The target was the general stress protein 17M-like domain-containing protein from Dyadobacter.

Target sequence: METSTPKKISTMTGVFATREDAENAYKTLIGLGYEAEEITLIMSEETCGKLYHHSGSDFYTDNLKHHRKKLQVTRISDALDVYGRFVAIPGLALVVVGKLNEGGLRAMSSSVMSDDYAEYFKRRIQDGEILIDFGLHTPKEQKLLLGLWEDYGGMPLVRRVTNAA

Starting nanobody binder, numbered sequentially rather than by an antibody scheme: QVQLQESGGGSVQPGGSLTLSCAASGYTGILAAMGWFRQAPGKENEGVAAIYIGIDRITYADSVKGRFTISRDNAKDTVYLRMNSLKPEDTAIYYCASLFFDLETKEFYTYWGQGTQVTVSS

A model of the two together, with the target as the first chain:
């Protein structure tokens, strides 16, 4: 429990059954001005291989900070190339996309490692769905994003969580 | 039907100041962002400054940070670019741009103004 951190934030988490729906959801965030490093994606290693042609070995050495030249990141495939990371948890090999210190650890702890939601999110990810998580900047856009992500089939979940990252 | 009306361009000497304005009208949907791009002769379009309205984020090109200020009239769909300490390198056609999200098509569309010339020369 991150009780030593003084601030809770509102997050939105969705899981998307197809690459197209996940890309639409991601595009919406980019178009509204979110930066790629503050958006976290989680998918199984198998899904990443099938949809994006990446394997876990492409990410094994990403355990150090790397100062690559910034690329324009507007699609999930761009984000995978820049921010993709292999993560293993009991029973599940994952690819996590995004910066861990910007929101990745928060996304993991509130989804696949959540006391309340881990079974739900793990099952959807194992079935080939793509999880997207981000912190809401303002409440002004929450209704719009909820409606859009529902239309993309993402089953969006809004929660207040402790920001460990 | 979307219209962007720009004003404020002109000629100034180095070190001078100009303020550009841009008003958006005739749209439906969500105004996601407004900003300014510029194109100098023989060069590519360059983003200068932008406001992302829903998340209250402002961005600037590195070349103009500290000299240019973008602002928005909270009651209107109008943005301003205050350009101080102008240099000959700032000479360009400046284009207002707006990013709209269409609730029916669920797509983003960018609309551009006609452009206004800014010339900085002795």
């Amino acid at each position: 429990m991150e009780t030593s951190t003084p601030k809770k934030i509102s997050t939105m988490t969705g899981v998307f059954a197809t690459r197209e729906d996940a890309e639409n959801a991601y595009k919406t965030l980019i178009g509204l001005g979110y930066e790629a490093e503050e958006i976290t994606l989680i998918m199984s290693e198998e899904t990443c291989g099938k949809l994006y042609h990446h394997s876990g070995s492409d990410f094994y050495t990403d355990n150090l900070k790397h100062h690559r030249k910034k690329l324009q990141v507007t699609r999930i495939s761009d984000a995978l190339d820049v921010y993709g990371r292999f993560v293993a948890i009991p029973g599940l090999a994952l690819v996590v996309v995004g910066k861990l210190n910007e929101g990745g650890l928060r996304a993991m702890s509130s989804s696949v490692m959540s006391d309340d939601y881990a079974e739900y999110f793990k099952r959807r990810i194992q079935d080939g769905e793509i999880l997207i998580d981000f912190g809401l900047h303002t409440p002004k856009e929450q209704k719009l994003l909820l409606g859009l992500w529902e239309d993309y089939g993402g089953m969006p979940l809004v929660r207040r969580v402790t920001n460990a990252a | 039907q979307v219209q962007l009306q720009e004003s404020g361009g002109g000629s100034v000497q180095p070190g001078g100041s100009l303020t550009l304005s841009c008003a958006a009208s005739g749209y439906t949907g969500i105004l996601a962002a407004m900003g300014w791009f510029r194109q100098a002769p023989g060069k590519e379009n360059e983003g200068v400054a932008a406001i992302y309205i829903g998340i209250d984020r402002i961005t600037y090109a590195d070349s103009v940070k500290g000299r240019f200020t973008i602002s928005r009239d909270n009651a209107k769909d109008t943005v301003y670019l205050r350009m101080n300490s102008l240099k000959p390198e700032d000479t360009a056609i400046y284009y207002c741009a707006s990013l709209f999200f269409d609730l029916e098509t669920k797509e983003f569309y960018t609309y551009w103004g006609q452009g206004t010339q800014v010339t900085v020369s002795s």

All structures and changes in binding described here were predicted by computation, and none was measured.

## Trial 1: Glu107Tyr

Binder glutamate 107, in CDR3, was changed to tyrosine. The glutamate had formed a salt bridge with Lys27 on a target helix. The change was predicted to render the binder less potent at binding, so the starting design remained the template, the best design so far and the basis for the next trial.

The variant could not be placed reliably on the target. The likely cost was the negative charge that had complemented the lysine.

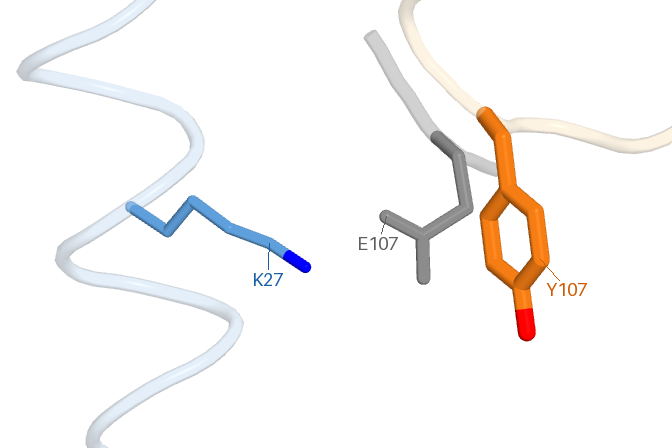
Glutamate 107 to tyrosine, laid onto the template's pose, with the old side chain gray, the new one orange and target Lys27 blue. Dashes in these pictures mark polar contacts in a single prediction; the text goes by what most predictions agree on, which may be fewer bonds.

## Trial 2: Asp56Glu

Binder aspartate 56, in CDR2, was changed to glutamate. The aspartate had made a salt bridge with target Lys140. Predicted binding went up, and the variant became the template.

Glu56 kept the bridge and also packed against target Thr138. Its extra methylene group probably let it rest on that loop residue while still presenting a carboxylate to the lysine.

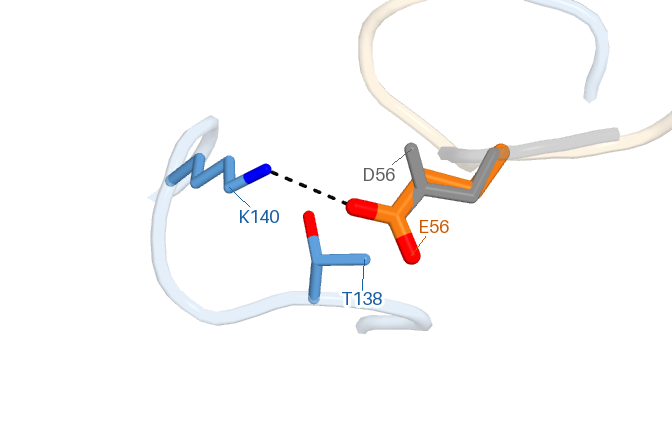
Aspartate 56 to glutamate, with target Thr138 and Lys140.

## Trial 3: Arg57Lys

Binder arginine 57, in CDR2, was changed to lysine. The arginine had hydrogen-bonded to the backbone of target Gly33, lain against Glu35, and formed salt bridges with Glu35 and Glu38. With lysine, the computed affinity rose, and the change joined Glu56 in the template.

Lys57 retained the hydrogen bond and the Glu35 bridge but gave up the other contacts. Its compact charged group may have suited this loop better, although the contacts alone did not explain the gain.

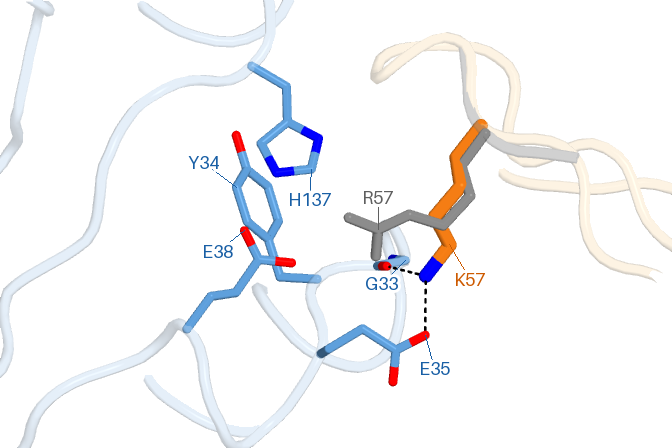
Arginine 57 to lysine, with target Gly33, Glu35 and Glu38.

## Trial 4: Ile55Asn

Binder isoleucine 55, in CDR2, was changed to asparagine. The isoleucine had nestled against target loop residues Gly33, Tyr34 and His137. The predicted affinity conferred by asparagine trailed far behind that of the template.

No dependable binding geometry emerged. An amide is costly to withdraw from water unless it finds hydrogen-bond partners, and it probably made a poor substitute for a branched hydrocarbon here.

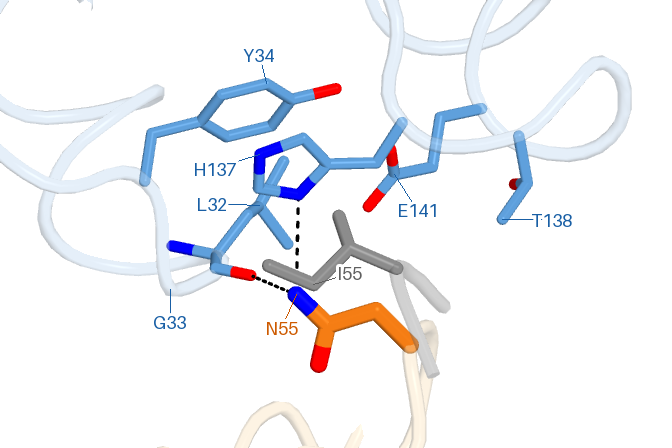
Isoleucine 55 to asparagine, with target Gly33, Tyr34 and His137.

## Trial 5: Phe108Ser

Binder phenylalanine 108, in CDR3, was changed to serine. Its ring had rested on Lys27, Thr28 and Gly31 of a target helix. Built from the template, the variant was modelled as much the weaker binder.

Its position on the target was uncertain. A glycine leaves an open patch on a helix that a ring can cover, and serine was presumably too small and polar to do so.

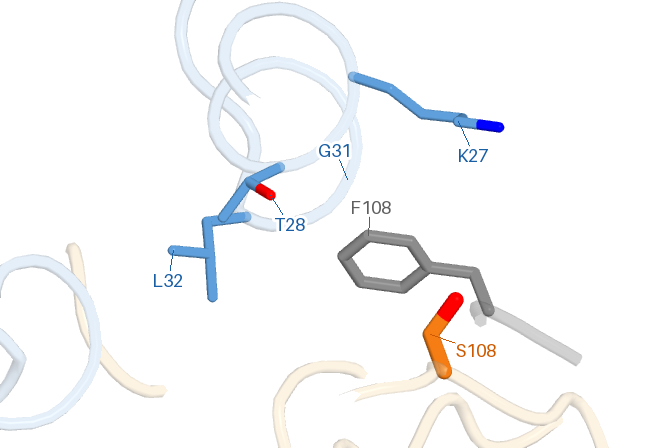
Phenylalanine 108 to serine, with target Lys27, Thr28, Gly31 and Leu32.

## Trial 6: Lys57Ser

Binder lysine 57 was changed to serine. The lysine had donated a hydrogen bond to the backbone of target Gly33 and paired with Glu35. Incorporating serine was predicted to reduce affinity sharply.

The model left the complex unresolved. Serine lacked the reach and positive charge shared by lysine and arginine, so both interactions were probably lost.

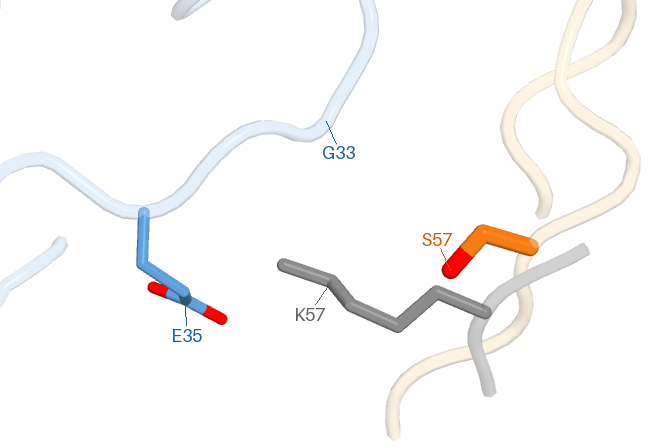
Lysine 57 to serine, with target Gly33 and Glu35.

## Trial 7: Lys57Trp

Binder lysine 57, the partner of target Gly33 and Glu35, was changed to tryptophan. In the prediction, this rendered the binder far less potent at binding the target.

No new contacts could be assigned with confidence. Since a large neutral residue fared poorly, as a small one had, the position appeared to need a positive charge on a flexible chain.

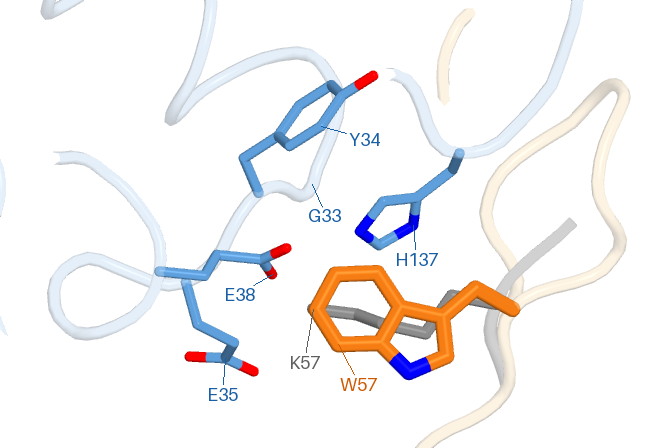
Lysine 57 to tryptophan, laid onto the template's pose near target Gly33, Tyr34 and Glu35.

## Trial 8: Phe108Val

Binder phenylalanine 108, which covered target Lys27, Thr28 and Gly31, was changed to valine. Computed binding went down steeply.

The variant had no well-defined placement. Valine preserved the nonpolar character, so hydrophobicity alone seemed insufficient: its short side chain probably could not span the same stretch of helix.

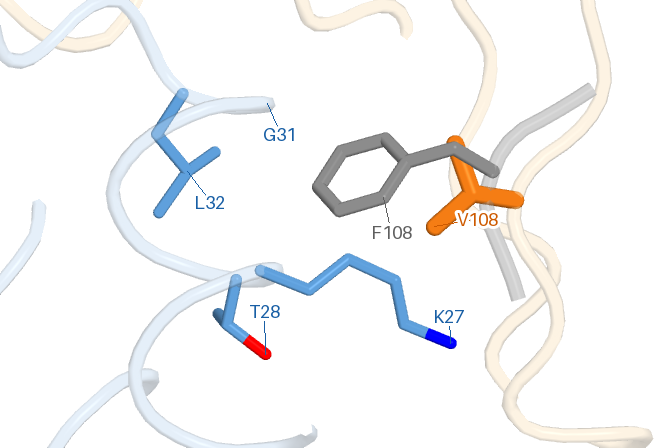
Phenylalanine 108 to valine, laid onto the template's pose near target Lys27, Thr28 and Gly31.

## Trial 9: Gly54Asp

Binder glycine 54, in CDR2, was changed to aspartate. The glycine had made a backbone hydrogen bond to target Thr138. With aspartate, the predicted affinity fell a long way.

The resulting arrangement was too uncertain to interpret. In the template's geometry, however, the carboxylate would have lain near target Leu32 and Glu141, and a nonpolar neighbour and a like charge could both have disfavored it.

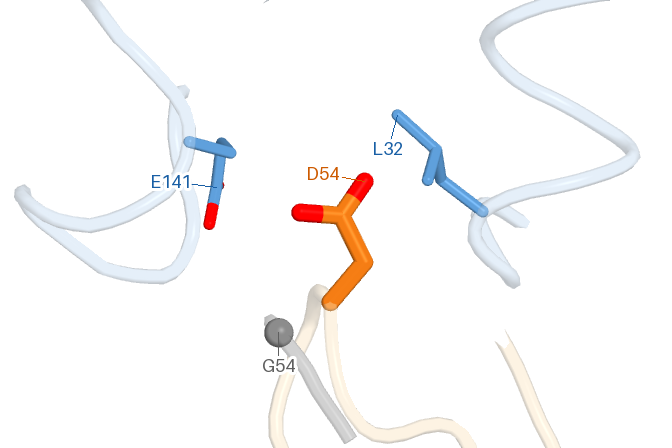
Glycine 54 to aspartate, laid onto the template's pose near target Leu32 and Glu141.

## Trial 10: Phe108Leu

Binder phenylalanine 108 was changed to leucine, replacing the ring that touched target Lys27, Thr28 and Gly31. The affinity expected with leucine fell far short of the template's.

The calculation gave no trustworthy complex. Leucine came closer to phenylalanine in size than valine had, which suggested that the ring's flat shape mattered as well as its bulk.

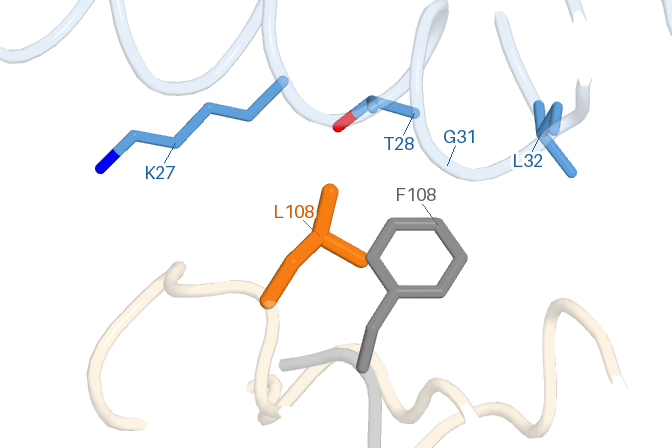
Phenylalanine 108 to leucine, with target Lys27, Thr28, Gly31 and Leu32.

## Trial 11: Phe108Tyr

Binder phenylalanine 108, seated against target Lys27, Thr28 and Gly31, was changed to tyrosine. This variant of the template was predicted to be by far the weaker binder.

Where it sat on the target remained unclear. Tyrosine kept the ring and added only a hydroxyl, which may have lacked either room or a hydrogen-bond partner.

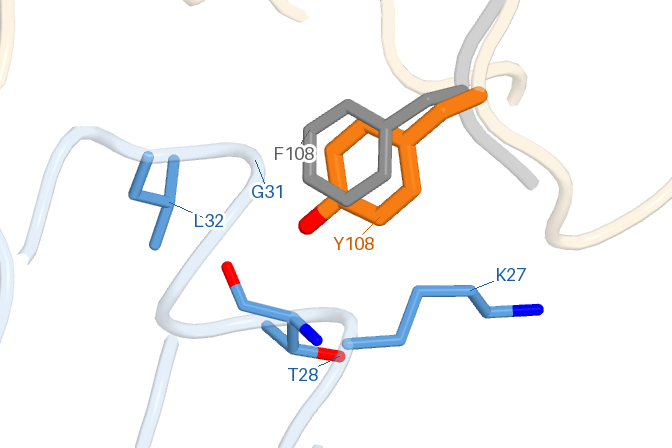
Phenylalanine 108 to tyrosine, laid onto the template's pose near target Lys27, Thr28 and Gly31.

## Trial 12: Glu107Leu

Binder glutamate 107, the salt-bridge partner of target Lys27, was changed to leucine. Incorporating leucine greatly reduced the modelled affinity.

Leu107 made no persistent contact with the target, and the binder shifted position. Together with the tyrosine result, this implied that the charge pair helped hold CDR3 in place.

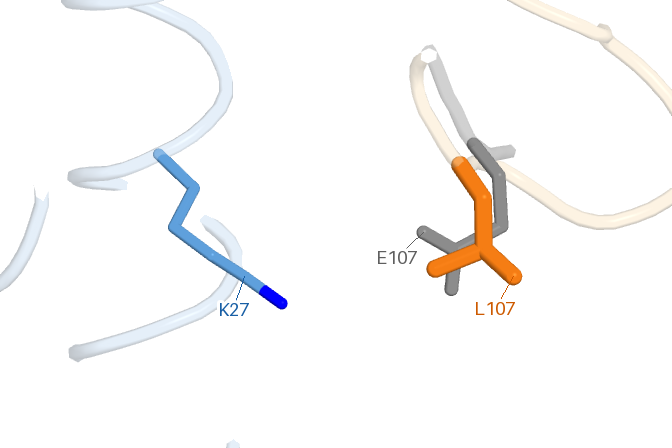
Glutamate 107 to leucine, with target Lys27.

## Trial 13: Ile55Tyr

Binder isoleucine 55, which lay against target Gly33, Tyr34 and His137, was changed to tyrosine. The change was computed to make the binder much less potent at binding.

No reliable fit was found. Tyrosine may have been too bulky where asparagine had been too polar, pointing to a preference for a compact nonpolar side chain.

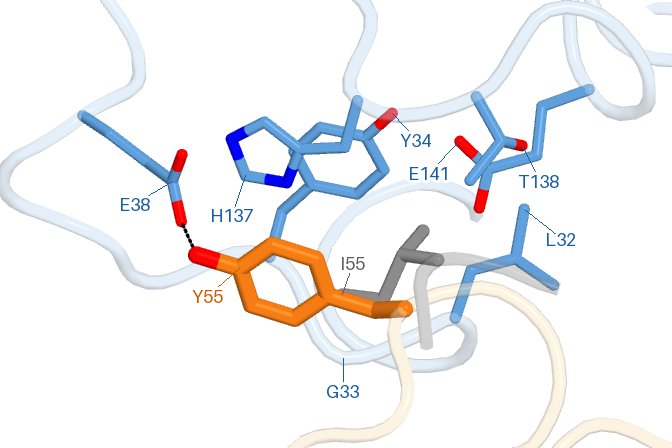
Isoleucine 55 to tyrosine, with target Gly33, Tyr34 and His137.

## Trial 14: Tyr52Ser

Binder tyrosine 52, in CDR2, was changed to serine. The tyrosine had leaned on target Gly33. Predicted binding went down markedly.

The variant's contacts could not be established. Serine kept a hydroxyl but lost the ring, which had probably supplied the useful contact with the exposed backbone at the glycine.

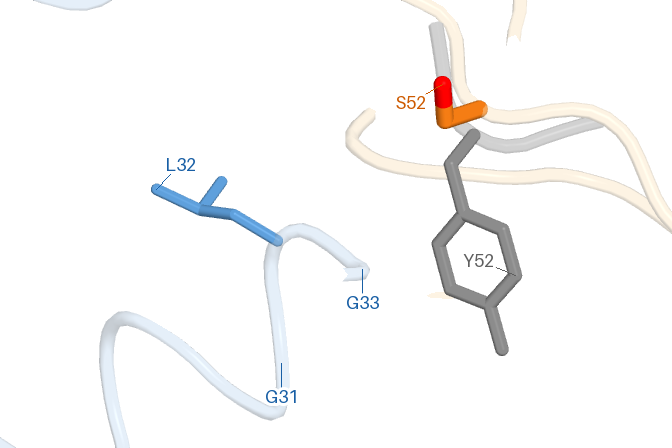
Tyrosine 52 to serine, laid onto the template's pose near target Gly31, Leu32 and Gly33.

## Trial 15: Tyr52Ile

Binder tyrosine 52, in contact with target Gly33, was changed to isoleucine. With this change, the expected affinity fell far below the template's.

The binder's orientation was left in doubt. A branched hydrocarbon apparently could not replace the broad face of the ring against the target loop.

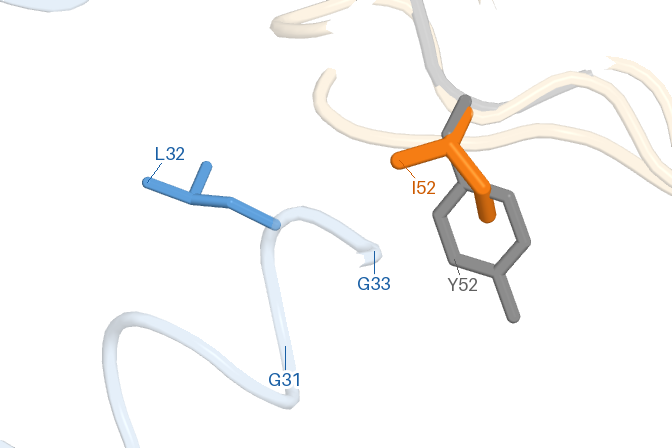
Tyrosine 52 to isoleucine, laid onto the template's pose near target Gly31, Leu32 and Gly33.

## Trial 16: Tyr52Val

Binder tyrosine 52, which lay over target Gly33, was changed to valine. The computed affinity conferred by valine trailed the template's by a wide margin.

Again no convincing complex emerged. All three replacements were shorter and nonaromatic, so reach, flatness or both may have been required.

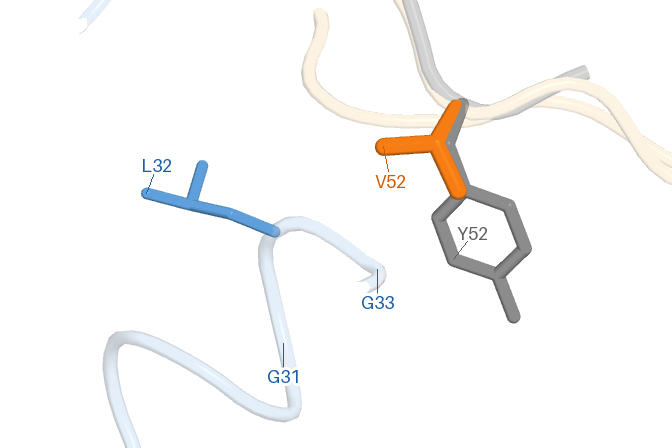
Tyrosine 52 to valine, laid onto the template's pose near target Gly31, Leu32 and Gly33.

## Trial 17: Gly54Val

Binder glycine 54, whose backbone hydrogen-bonded to target Thr138, was changed to valine. Built from the template, the variant was predicted to be the stronger binder, and the change was kept.

Val54 packed against target Leu32 and Glu141 in place of that hydrogen bond. Binder Ile55 gained contacts with the same two residues, and binder Ile30, in CDR1, recovered its original contact with target Leu144. Valine probably filled space that glycine had left empty, without the charge that aspartate had brought.

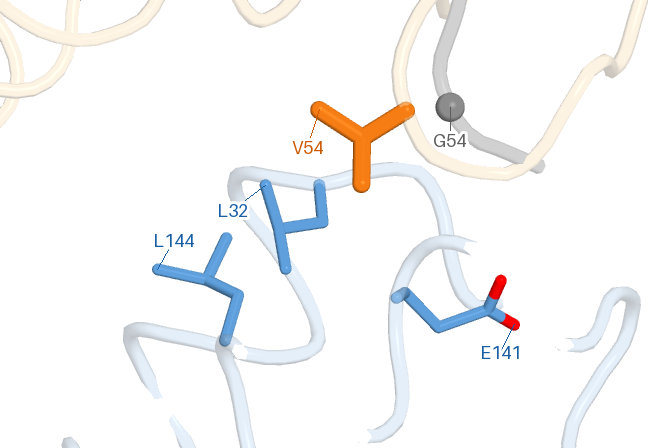
Glycine 54 to valine, with target Leu32, Glu141 and Leu144.

## The resulting design and the target's preferences

The best design combined glycine 54 to valine, aspartate 56 to glutamate and arginine 57 to lysine, all in CDR2. It was predicted to bind far better than the starting nanobody, and its interface was modelled with confidence.

Final sequence: QVQLQESGGGSVQPGGSLTLSCAASGYTGILAAMGWFRQAPGKENEGVAAIYIVIEKITYADSVKGRFTISRDNAKDTVYLRMNSLKPEDTAIYYCASLFFDLETKEFYTYWGQGTQVTVSS

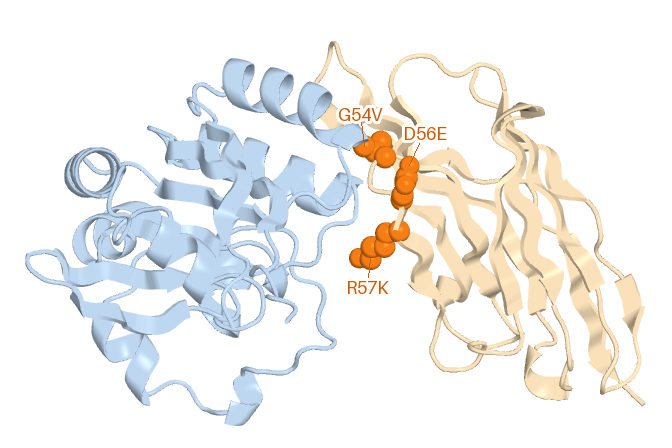
The whole final complex, with the target pale blue, the binder pale orange and the side chains that differ from the start as orange spheres.

In binder CDR2, the predictions favored close packing beside matched charges. Tyr52 supplied an aromatic ring against target Leu32 and Gly33. Compact nonpolar residues suited positions 54 and 55, both touching target Leu32 and Glu141, with Ile55 also reaching Gly33, Tyr34 and His137. Glutamate was preferred to aspartate at 56, facing target Lys140, and lysine to arginine at 57, facing target Glu35 and the Gly33 backbone.

In CDR3, they favored an acid at 107 opposite target Lys27, and phenylalanine at 108 over target Thr28, Gly31 and Leu32. Binder Ile30, Leu99 and Phe101 touched target Leu144, Gly31 and Leu148 respectively, while binder Lys106 paired with target Asp151 and lay against Tyr152. These four positions were never varied, so their preferences remained unknown.

The changes to avoid, according to the predictions, were removing the charge at binder position 57 or 107, placing an acid at 54, putting a polar or bulky residue at 55, and giving up the ring at 52 or 108. At 108, even an added hydroxyl was strongly disfavored.